Designing a Nanobody Against Desulfoferrodoxin

The target is bacterial desulfoferrodoxin: MSNEQKFFICEHCGNIIGMIEDAGVPVVCCGKKMTELVANTTDGAQEKHVPVVEVKDNLVYVSVGNVPHPMVEEHFIMWVYLRTNQGGQRKSLTPGSEPKVVFALTEDEEVIEVFEYCNIHGLWKTVL

The starting nanobody is: DVQLVESGGGLVQPGGSLRLSCAASESISGSIQMAWYRQGPGEQRELVAVILRNGSLYYADSVKGRFTISRDNAKNMVYLLMSNLRPEDTAVYYCNRLNLAPWGQGTQVTVSS

The two are predicted to dock like this:
């Protein structure tokens, strides 16, 4: 059974969804099948988009990326998603903030991967 | 569904100007993000300019101050005005809905002295 986290976007309206339970039926938005966001496949700079992840005790520190990504209205990191062996967490970012988030883990929770979404350069991830 | 046809390319000397056009087969609303990309010989396709859903404009650093993206929704057109062209701007230029739909044939721009 796959436990991969997938995200989809509507190219017309910009709705983004994350799939929780996949029954194998395409999701339709604005009359068309939504397009899957495939991580790490756009022309963005890896050093600005691949999340840098540090786990200390029960905290997960995420910086996007090794070189800080811009956080201006026309070009910014919109959200960061943490996937663990027990589920997922998402935190939103806004222009003007630093491209950083912190997540807390519970006991026996382990980080699998961290995604970030750039409004220009799409979905990027780091696998631990 | 929506077909996008690029035109307006050509041969131009360094420092020259060109305006590229992208004609849509159906009405494009102002809510759809539109973008121009380019691909040089042997290179990957790169993003050049975007009109975001909220009307904000994005430009790659290599073209800031020289290129202007715009649209005319009444004519179903998207434009790229290129000024002060350089040899490194030589590429096939494509319009698209921010890397989401099939690519067209593009329009060739050649900047050569």
């Amino acid at each position: 059974m796959s436990n991969e986290q997938k995200f989809f976007i509507c190219e017309h309206c910009g709705n983004i969804i994350g799939m929780i339970e996949d029954a194998g039926v395409p999701v339709v938005c604005c009359g068309k099948k939504m397009t899957e966001l495939v991580a790490n496949t756009t022309d963005g700079a890896q050093e600005k988009h691949v999340p840098v992840v540090e786990v200390k005790d029960n905290l997960v520190y995420v910086s996007v990326g090794n070189v800080p990504h811009p956080m201006v209205e026309e070009h910014f990191i919109m959200w960061v998603y943490l996937r663990t062996n027990q589920g997922g967490q998402r935190k939103s970012l806004t222009p003007g903030s630093e491209p950083k988030v912190v997540f807390a883990l519970t006991e026996d929770e382990e980080v699998i991967e961290v995604f970030e979404y750039c409004n220009i350069h799409g979905l990027w991830k780091t696998v631990l | 569904d929506v077909q996008l046809v690029e035109s307006g390319g050509g041969l131009v000397q360094p420092g020259g100007s060109l305006r590229l056009s992208c004609a849509a087969s159906e009405s494009i609303s102002g809510s759809i993000q539109m973008a121009w990309y380019r691909q040089g010989p042997g290179e990957q396709r790169e993003l050049v300019a975007v009109i975001l859903r909220n009307g904000s404009l994005y430009y790659a650093d290599s073209v800031k101050g020289r290129f202007t993206i715009s649209r005319d929704n009444a004519k179903n057109m998207v434009y790229l005005l290129m000024s002060n062209l350089r040899p490194e701007d030589t590429a096939v230029y494509y319009c698209n809905r921010l890397n989401l739909a099939p690519w067209g044939q593009g329009t060739q721009v050649t900047v050569s002295s």

The site is made mostly of target loops, bearing Glu11, His12, Cys13, Thr35, Asp43, Glu73, Glu74, His75, Asn119, Ile120 and His121, with Ile9, Gly14 and Tyr117 in strands. Numbering is sequential along each chain rather than by an antibody scheme. All structures and outcomes here come from computation and may not reflect real binding. Each trial mutates the nanobody and is compared with the current lead, initially the starting design.

We begin in CDR2, where Tyr58 rests against the target's His75 and Ile120. In which direction does Tyr58→Ser shift affinity?

Prediction: Sharply downward. The variant has no reliable docked position. Serine is probably too small and polar to replace an aromatic ring covering a histidine and a hydrophobic side chain.

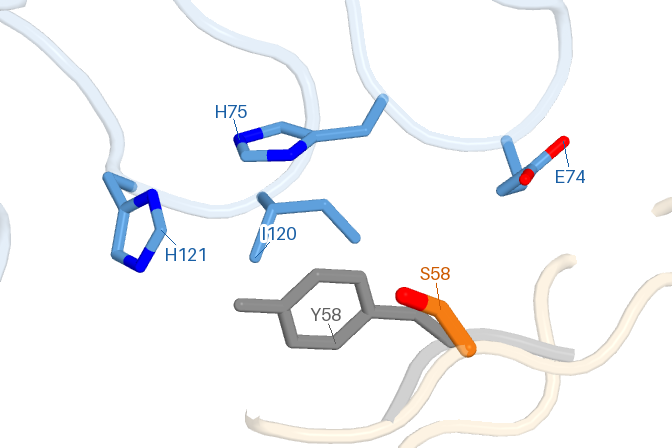
Tyr58→Ser, laid onto the earlier pose near the target's Glu74, His75, Ile120 and His121, with the old side chain gray, the new one orange and target residues blue. Each close-up shows one of several predicted models, with close polar atoms joined by dashes; only those that persist from model to model count as bonds in the text.

Arg53, also in CDR2, hydrogen-bonds to the backbone of the target's Glu11, His12 and Cys13, and lies against Cys13 and Gly14. How does Arg53→Leu alter the interaction?

Prediction: It is greatly diminished, and the binding mode becomes uncertain. Leucine's side chain cannot donate hydrogen bonds, so it presumably loses arginine's hold on this loop.

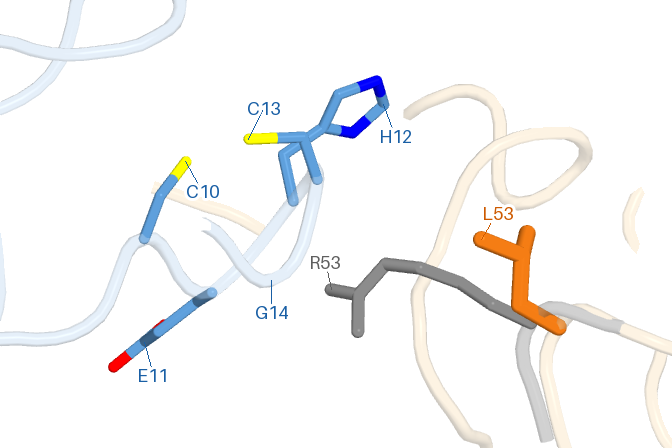
Arg53→Leu beside the target loop from Cys10 to Gly14.

In CDR1, Ile32 leans on the target's His12. Could you say whether Ile32→Ser is favourable for binding?

Prediction: Neutral. Serine only grazes His12, which suggests that isoleucine's bulk contributes little here.

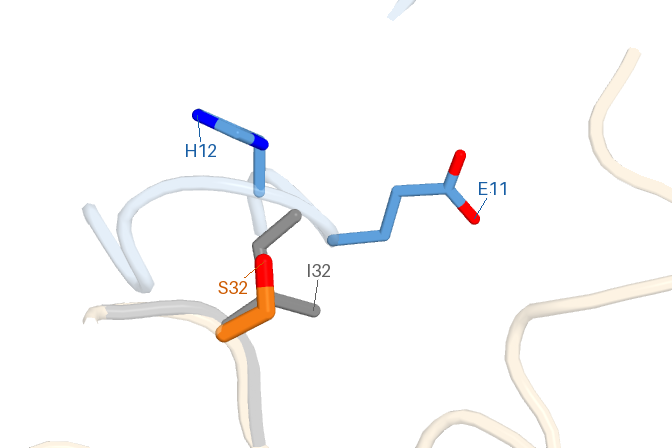
Ile32→Ser with the target's Glu11 and His12.

Asn54 in CDR2 makes no consistent contact with the target. Which way does Asn54→Ser move affinity?

Prediction: Neither way to speak of. Serine also stays clear of the target, as might be expected of a smaller polar residue. Nearby, the binder's Leu52 loses contact with the target's Ile120 at no evident cost.

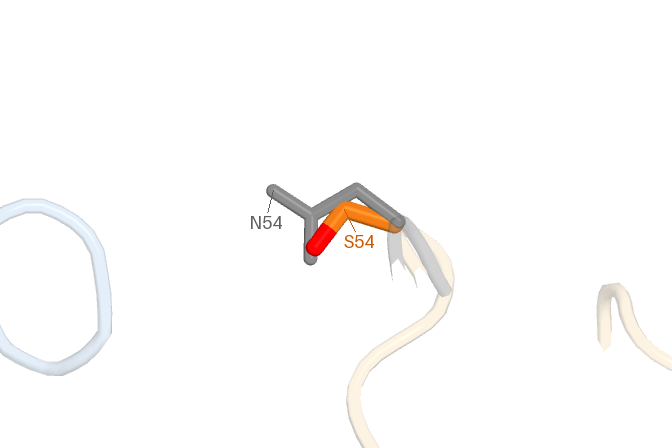
Asn54→Ser, with no target residue close enough to be drawn.

Return to Tyr58 and its contacts with the target's His75 and Ile120. What does Tyr58→Asn do to the interaction?

Prediction: It weakens it severely, leaving no convincing docked arrangement. Asparagine is larger than serine, but both are polar and lack a ring, so the likely requirement is a broad packing surface.

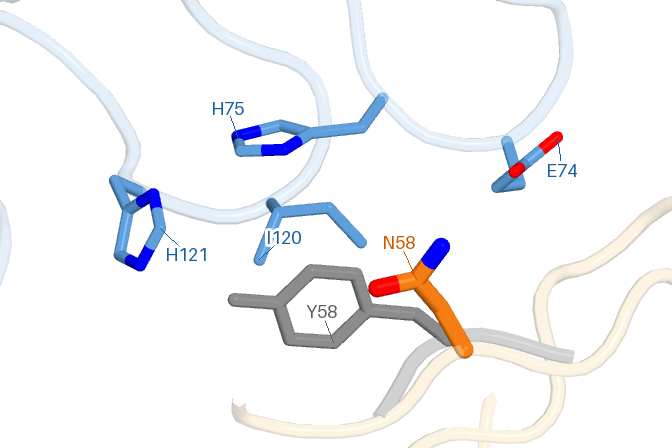
Tyr58→Asn, laid onto the earlier pose near the target's Glu74, His75, Ile120 and His121.

Ser31 in CDR1 just brushes the target's His12. Would you call Ser31→Ile a favourable mutation?

Prediction: Neither favourable nor harmful. Ile31 settles against His12, while its neighbour Ile32 exchanges packing on His12 for a backbone-to-backbone hydrogen bond with it and contact with the target's Gly14. The binder's Leu98 reaches the target's Ile9, but Leu52 leaves Ile120 and Arg53 loses its bond to the Glu11 backbone. Gains and losses appear to cancel.

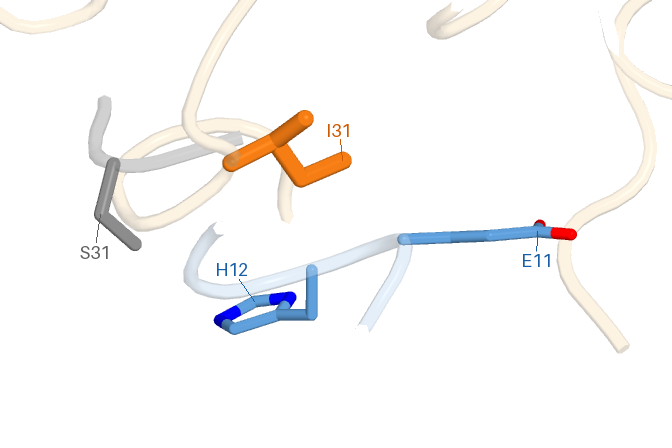
Ser31→Ile with the target's Glu11 and His12.

Consider Arg53 again, bonded to the target backbone from Glu11 to Cys13. Does Arg53→Glu send affinity up or down?

Prediction: Far down, with no dependable placement of the nanobody. Glutamate cannot donate arginine's hydrogen bonds, and its negative charge may be an added burden near the target's Glu11.

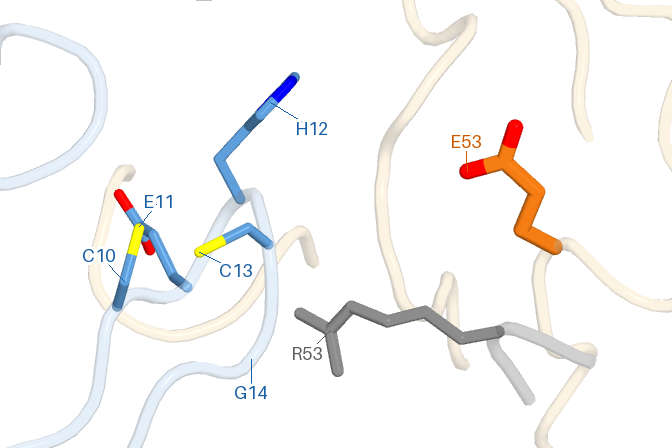
Arg53→Glu, laid onto the earlier pose beside target residues Cys10 to Gly14.

The same arginine also lies along the target's Cys13 and Gly14. How does Arg53→Val change the interaction?

Prediction: It is much diminished, and the docking is again uncertain. Short, branched valine probably supplies neither the reach nor the hydrogen bonds that this loop accepts.

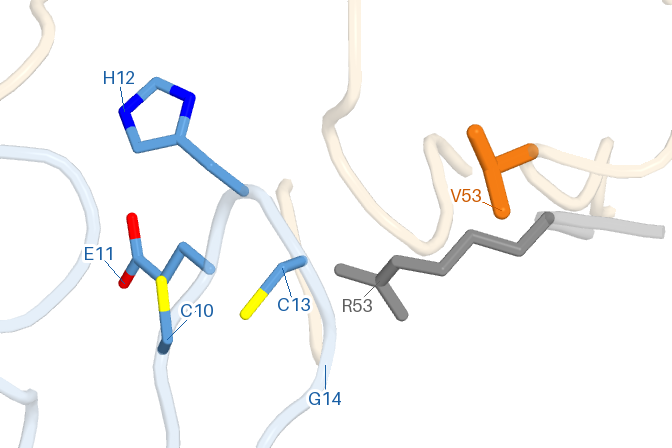
Arg53→Val beside target residues Cys10 to Gly14.

Ser31 touches the target's His12 lightly, and Ile32 more fully. Is Ser31→Thr + Ile32→Ser a favourable pair?

Prediction: Neutral. Thr31 stays at the fringe of His12, and Ser32 hydrogen-bonds to that residue's backbone. A polar contact seems to serve about as well as the hydrophobic one it replaces.

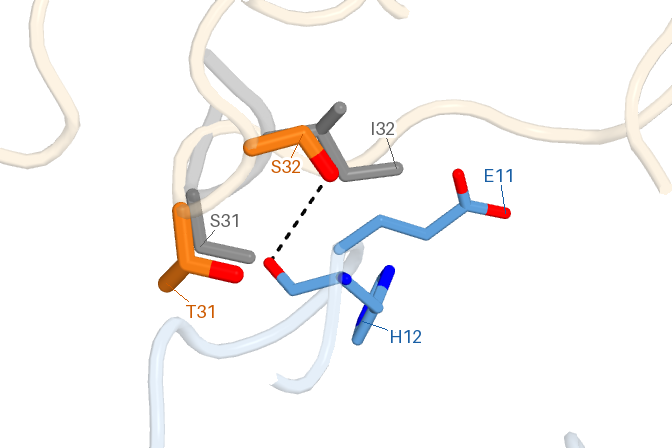
Ser31→Thr + Ile32→Ser with the target's Glu11 and His12.

Take Arg53 and its three backbone partners, the target's Glu11, His12 and Cys13. Where does Arg53→Gln take affinity?

Prediction: Downward, though less steeply than the other replacements. There is still no trustworthy docked position. Glutamine can donate hydrogen bonds, which may soften the loss, but it lacks arginine's length and positive charge.

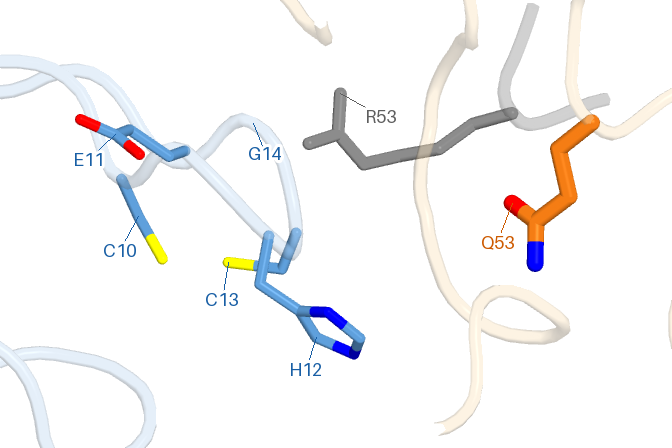
Arg53→Gln beside target residues Cys10 to Gly14.

In CDR3, Ala101 makes only glancing contact with the target's Glu11. How does Ala101→Gly affect the interaction?

Prediction: It is enhanced, and this variant becomes the current lead. The backbone of Gly101 hydrogen-bonds to Glu11. Removing the methyl group plausibly gives the chain the room or flexibility to approach the glutamate.

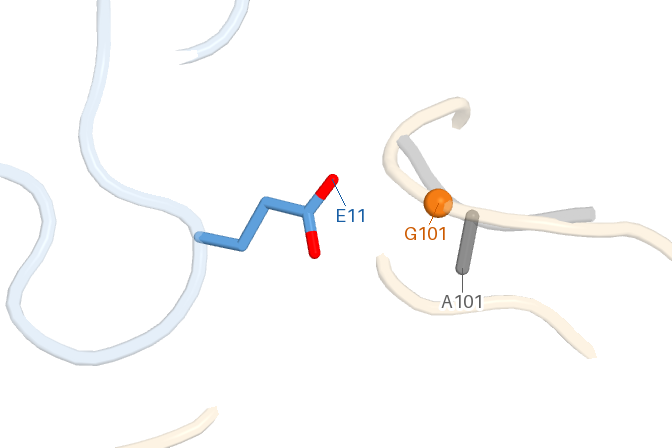
Ala101→Gly with the target's Glu11.

Ser56 in CDR2 contacts the target's Glu74. Arg97 in CDR3 lies against the target's Glu11 and forms a salt bridge with it, but also sits near the like charge of the target's Lys32. Could you say whether Ser56→Leu + Arg97→Phe is favourable?

Prediction: Yes, favourable, and both mutations join Gly101 in the current lead. Leu56 spans Glu73 and Glu74, while Phe97 keeps the packing on Glu11 without the salt bridge. Glutamates have nonpolar stems that hydrophobic side chains can cover, and removing the repulsion from Lys32 may help too. Because the mutations come together, neither can be given the credit.

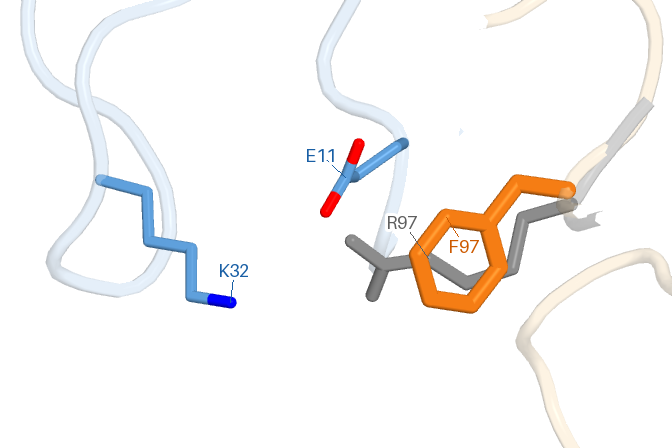
Arg97→Phe, one of the two mutations, with the target's Glu11 and Lys32.

In this new background, Ile32 still rests on the target's His12. In which direction does Ile32→Ser shift affinity now?

Prediction: Neither; affinity is likely about unchanged. Serine skims Glu11 and His12. As before, this position seems not to need a large hydrophobic side chain.

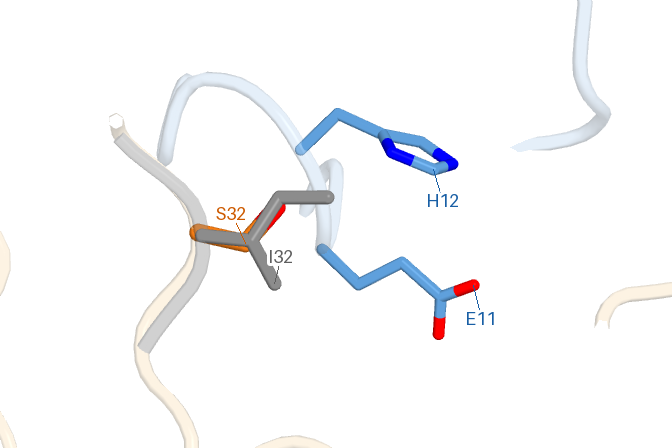
Ile32→Ser in the current lead, with the target's Glu11 and His12.

Stay with Ile32 and its contact with the target's His12. How does Ile32→Lys alter the interaction?

Prediction: It leaves it essentially unaltered. The binder's new lysine lies against His12, probably using its hydrocarbon stem, while Phe97 loses contact with the target's Glu11. The position appears tolerant of charge as well as size.

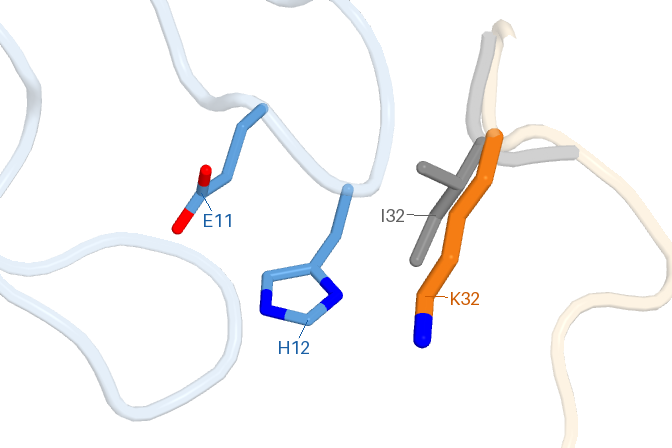
Ile32→Lys with the target's Glu11 and His12.

Val50 in CDR2 sits against the target's Ile120 in the current lead. Is Val50→Met a favourable mutation?

Prediction: No, strongly unfavourable. Methionine still meets Ile120, and Arg53 gains contact with the target's Gly14, while Phe97 parts from Glu11. These changes hardly explain so large a drop, especially as the last was tolerated in the previous trial. A longer side chain may simply fit poorly here.

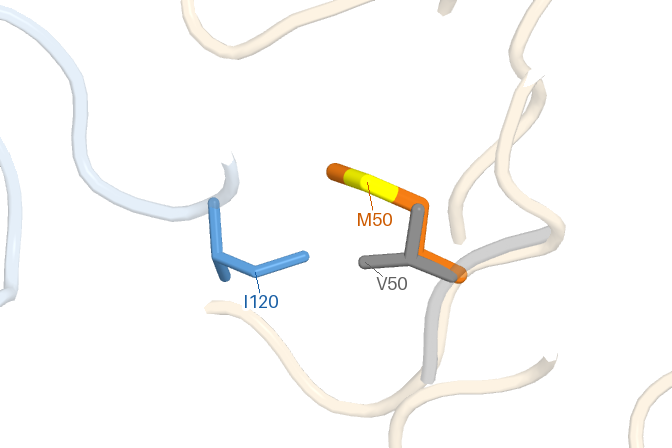
Val50→Met with the target's Ile120.

Leu100 in CDR3 presses against the target's Glu11. Which way does Leu100→Gly move affinity?

Prediction: Upward, and the mutation is carried into the current lead. Gly100 scarcely reaches Glu11, so no new contact accounts for the gain. A second glycine beside Gly101 may let the loop settle more comfortably.

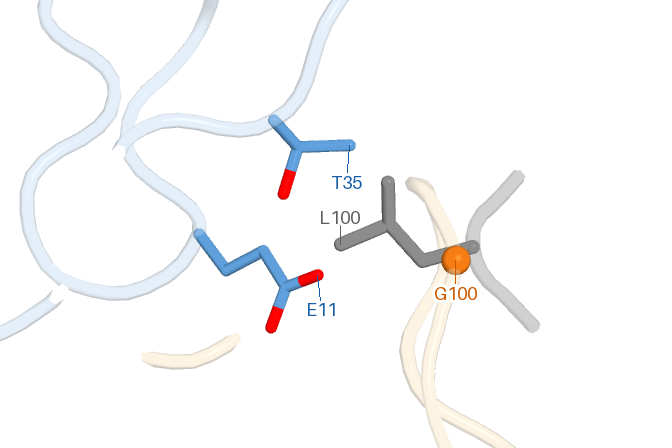
Leu100→Gly with the target's Glu11 and Thr35.

In the current lead, Ser31 hydrogen-bonds to the backbone of the target's His12, and Val50 contacts its Ile120. What does Ser31→Ala + Val50→Leu do to the interaction?

Prediction: It is greatly diminished. Ala31 loses the hydrogen bond and only brushes His12, and Leu50 makes little contact with Ile120. Position 31 accepted isoleucine and threonine in the starting design, whereas methionine at 50 was costly, so suspicion falls on Leu50. This trial cannot separate the two, however.

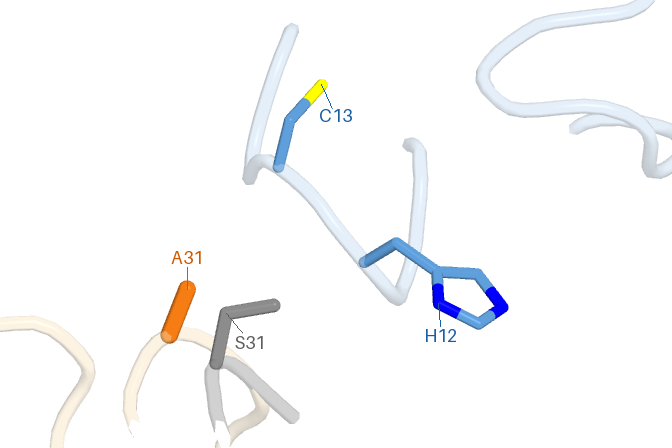
Ser31→Ala, one of the two mutations, with the target's His12 and Cys13.

Leu56 lies across the target's Glu73 and Glu74. Would you call Leu56→Ile favourable?

Prediction: No, unfavourable. Isoleucine keeps both contacts, but the binder's Leu52 comes away from the target's Ile120. That loss was harmless in earlier trials, so it is an incomplete explanation. Branching nearer the backbone may suit this stretch of CDR2 less well.

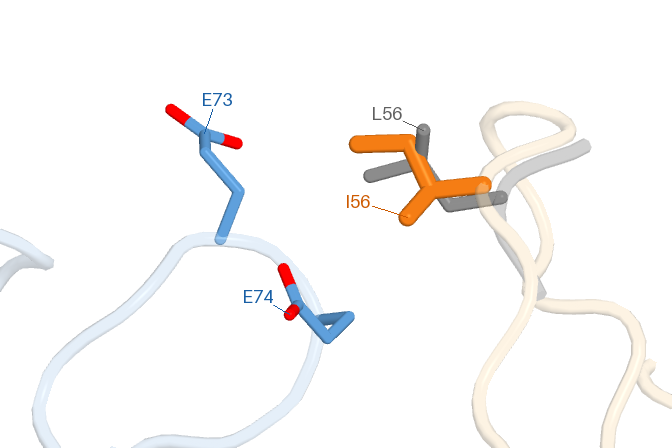
Leu56→Ile with the target's Glu73 and Glu74.

The best design overall carries Ser56→Leu + Arg97→Phe + Leu100→Gly + Ala101→Gly. It is predicted to bind far better than the starting nanobody, with moderate confidence in the modelled interface.

Its sequence is: DVQLVESGGGLVQPGGSLRLSCAASESISGSIQMAWYRQGPGEQRELVAVILRNGLLYYADSVKGRFTISRDNAKNMVYLLMSNLRPEDTAVYYCNFLNGGPWGQGTQVTVSS

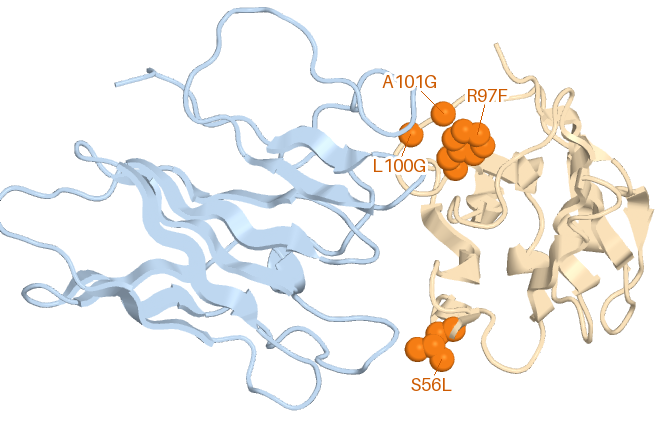
The whole final complex, with the target pale blue, the binder pale orange and side chains that differ from the start as orange spheres.

What, then, does this target want from a binder? The predictions favour a closely fitted, largely hydrophobic CDR2 surface: compact Val50 on the target's Ile120, Leu52 on Glu74 and Ile120, leucine rather than isoleucine at 56 across Glu73 and Glu74, and the ring of Tyr58 over His75 and Ile120. They also favour arginine at 53. Every replacement tried in the starting design is predicted to weaken binding, although in the final model this arginine retains only its packing against the target's Cys13.

Near the target's Glu11, the predictions favour glycines at binder positions 100 and 101, and accept Phe97, tested only together with Leu56, in place of a salt bridge. The backbone of framework residue Leu47 hydrogen-bonds to the target's Asp43, a contact no trial probes. Binder positions 31 and 32, beside the target's His12, look permissive, though the final design keeps a hydrogen bond from Ser31. The mutations the predictions discourage are small polar residues at 58, replacements for Arg53, isoleucine at 56, and methionine or possibly leucine at 50.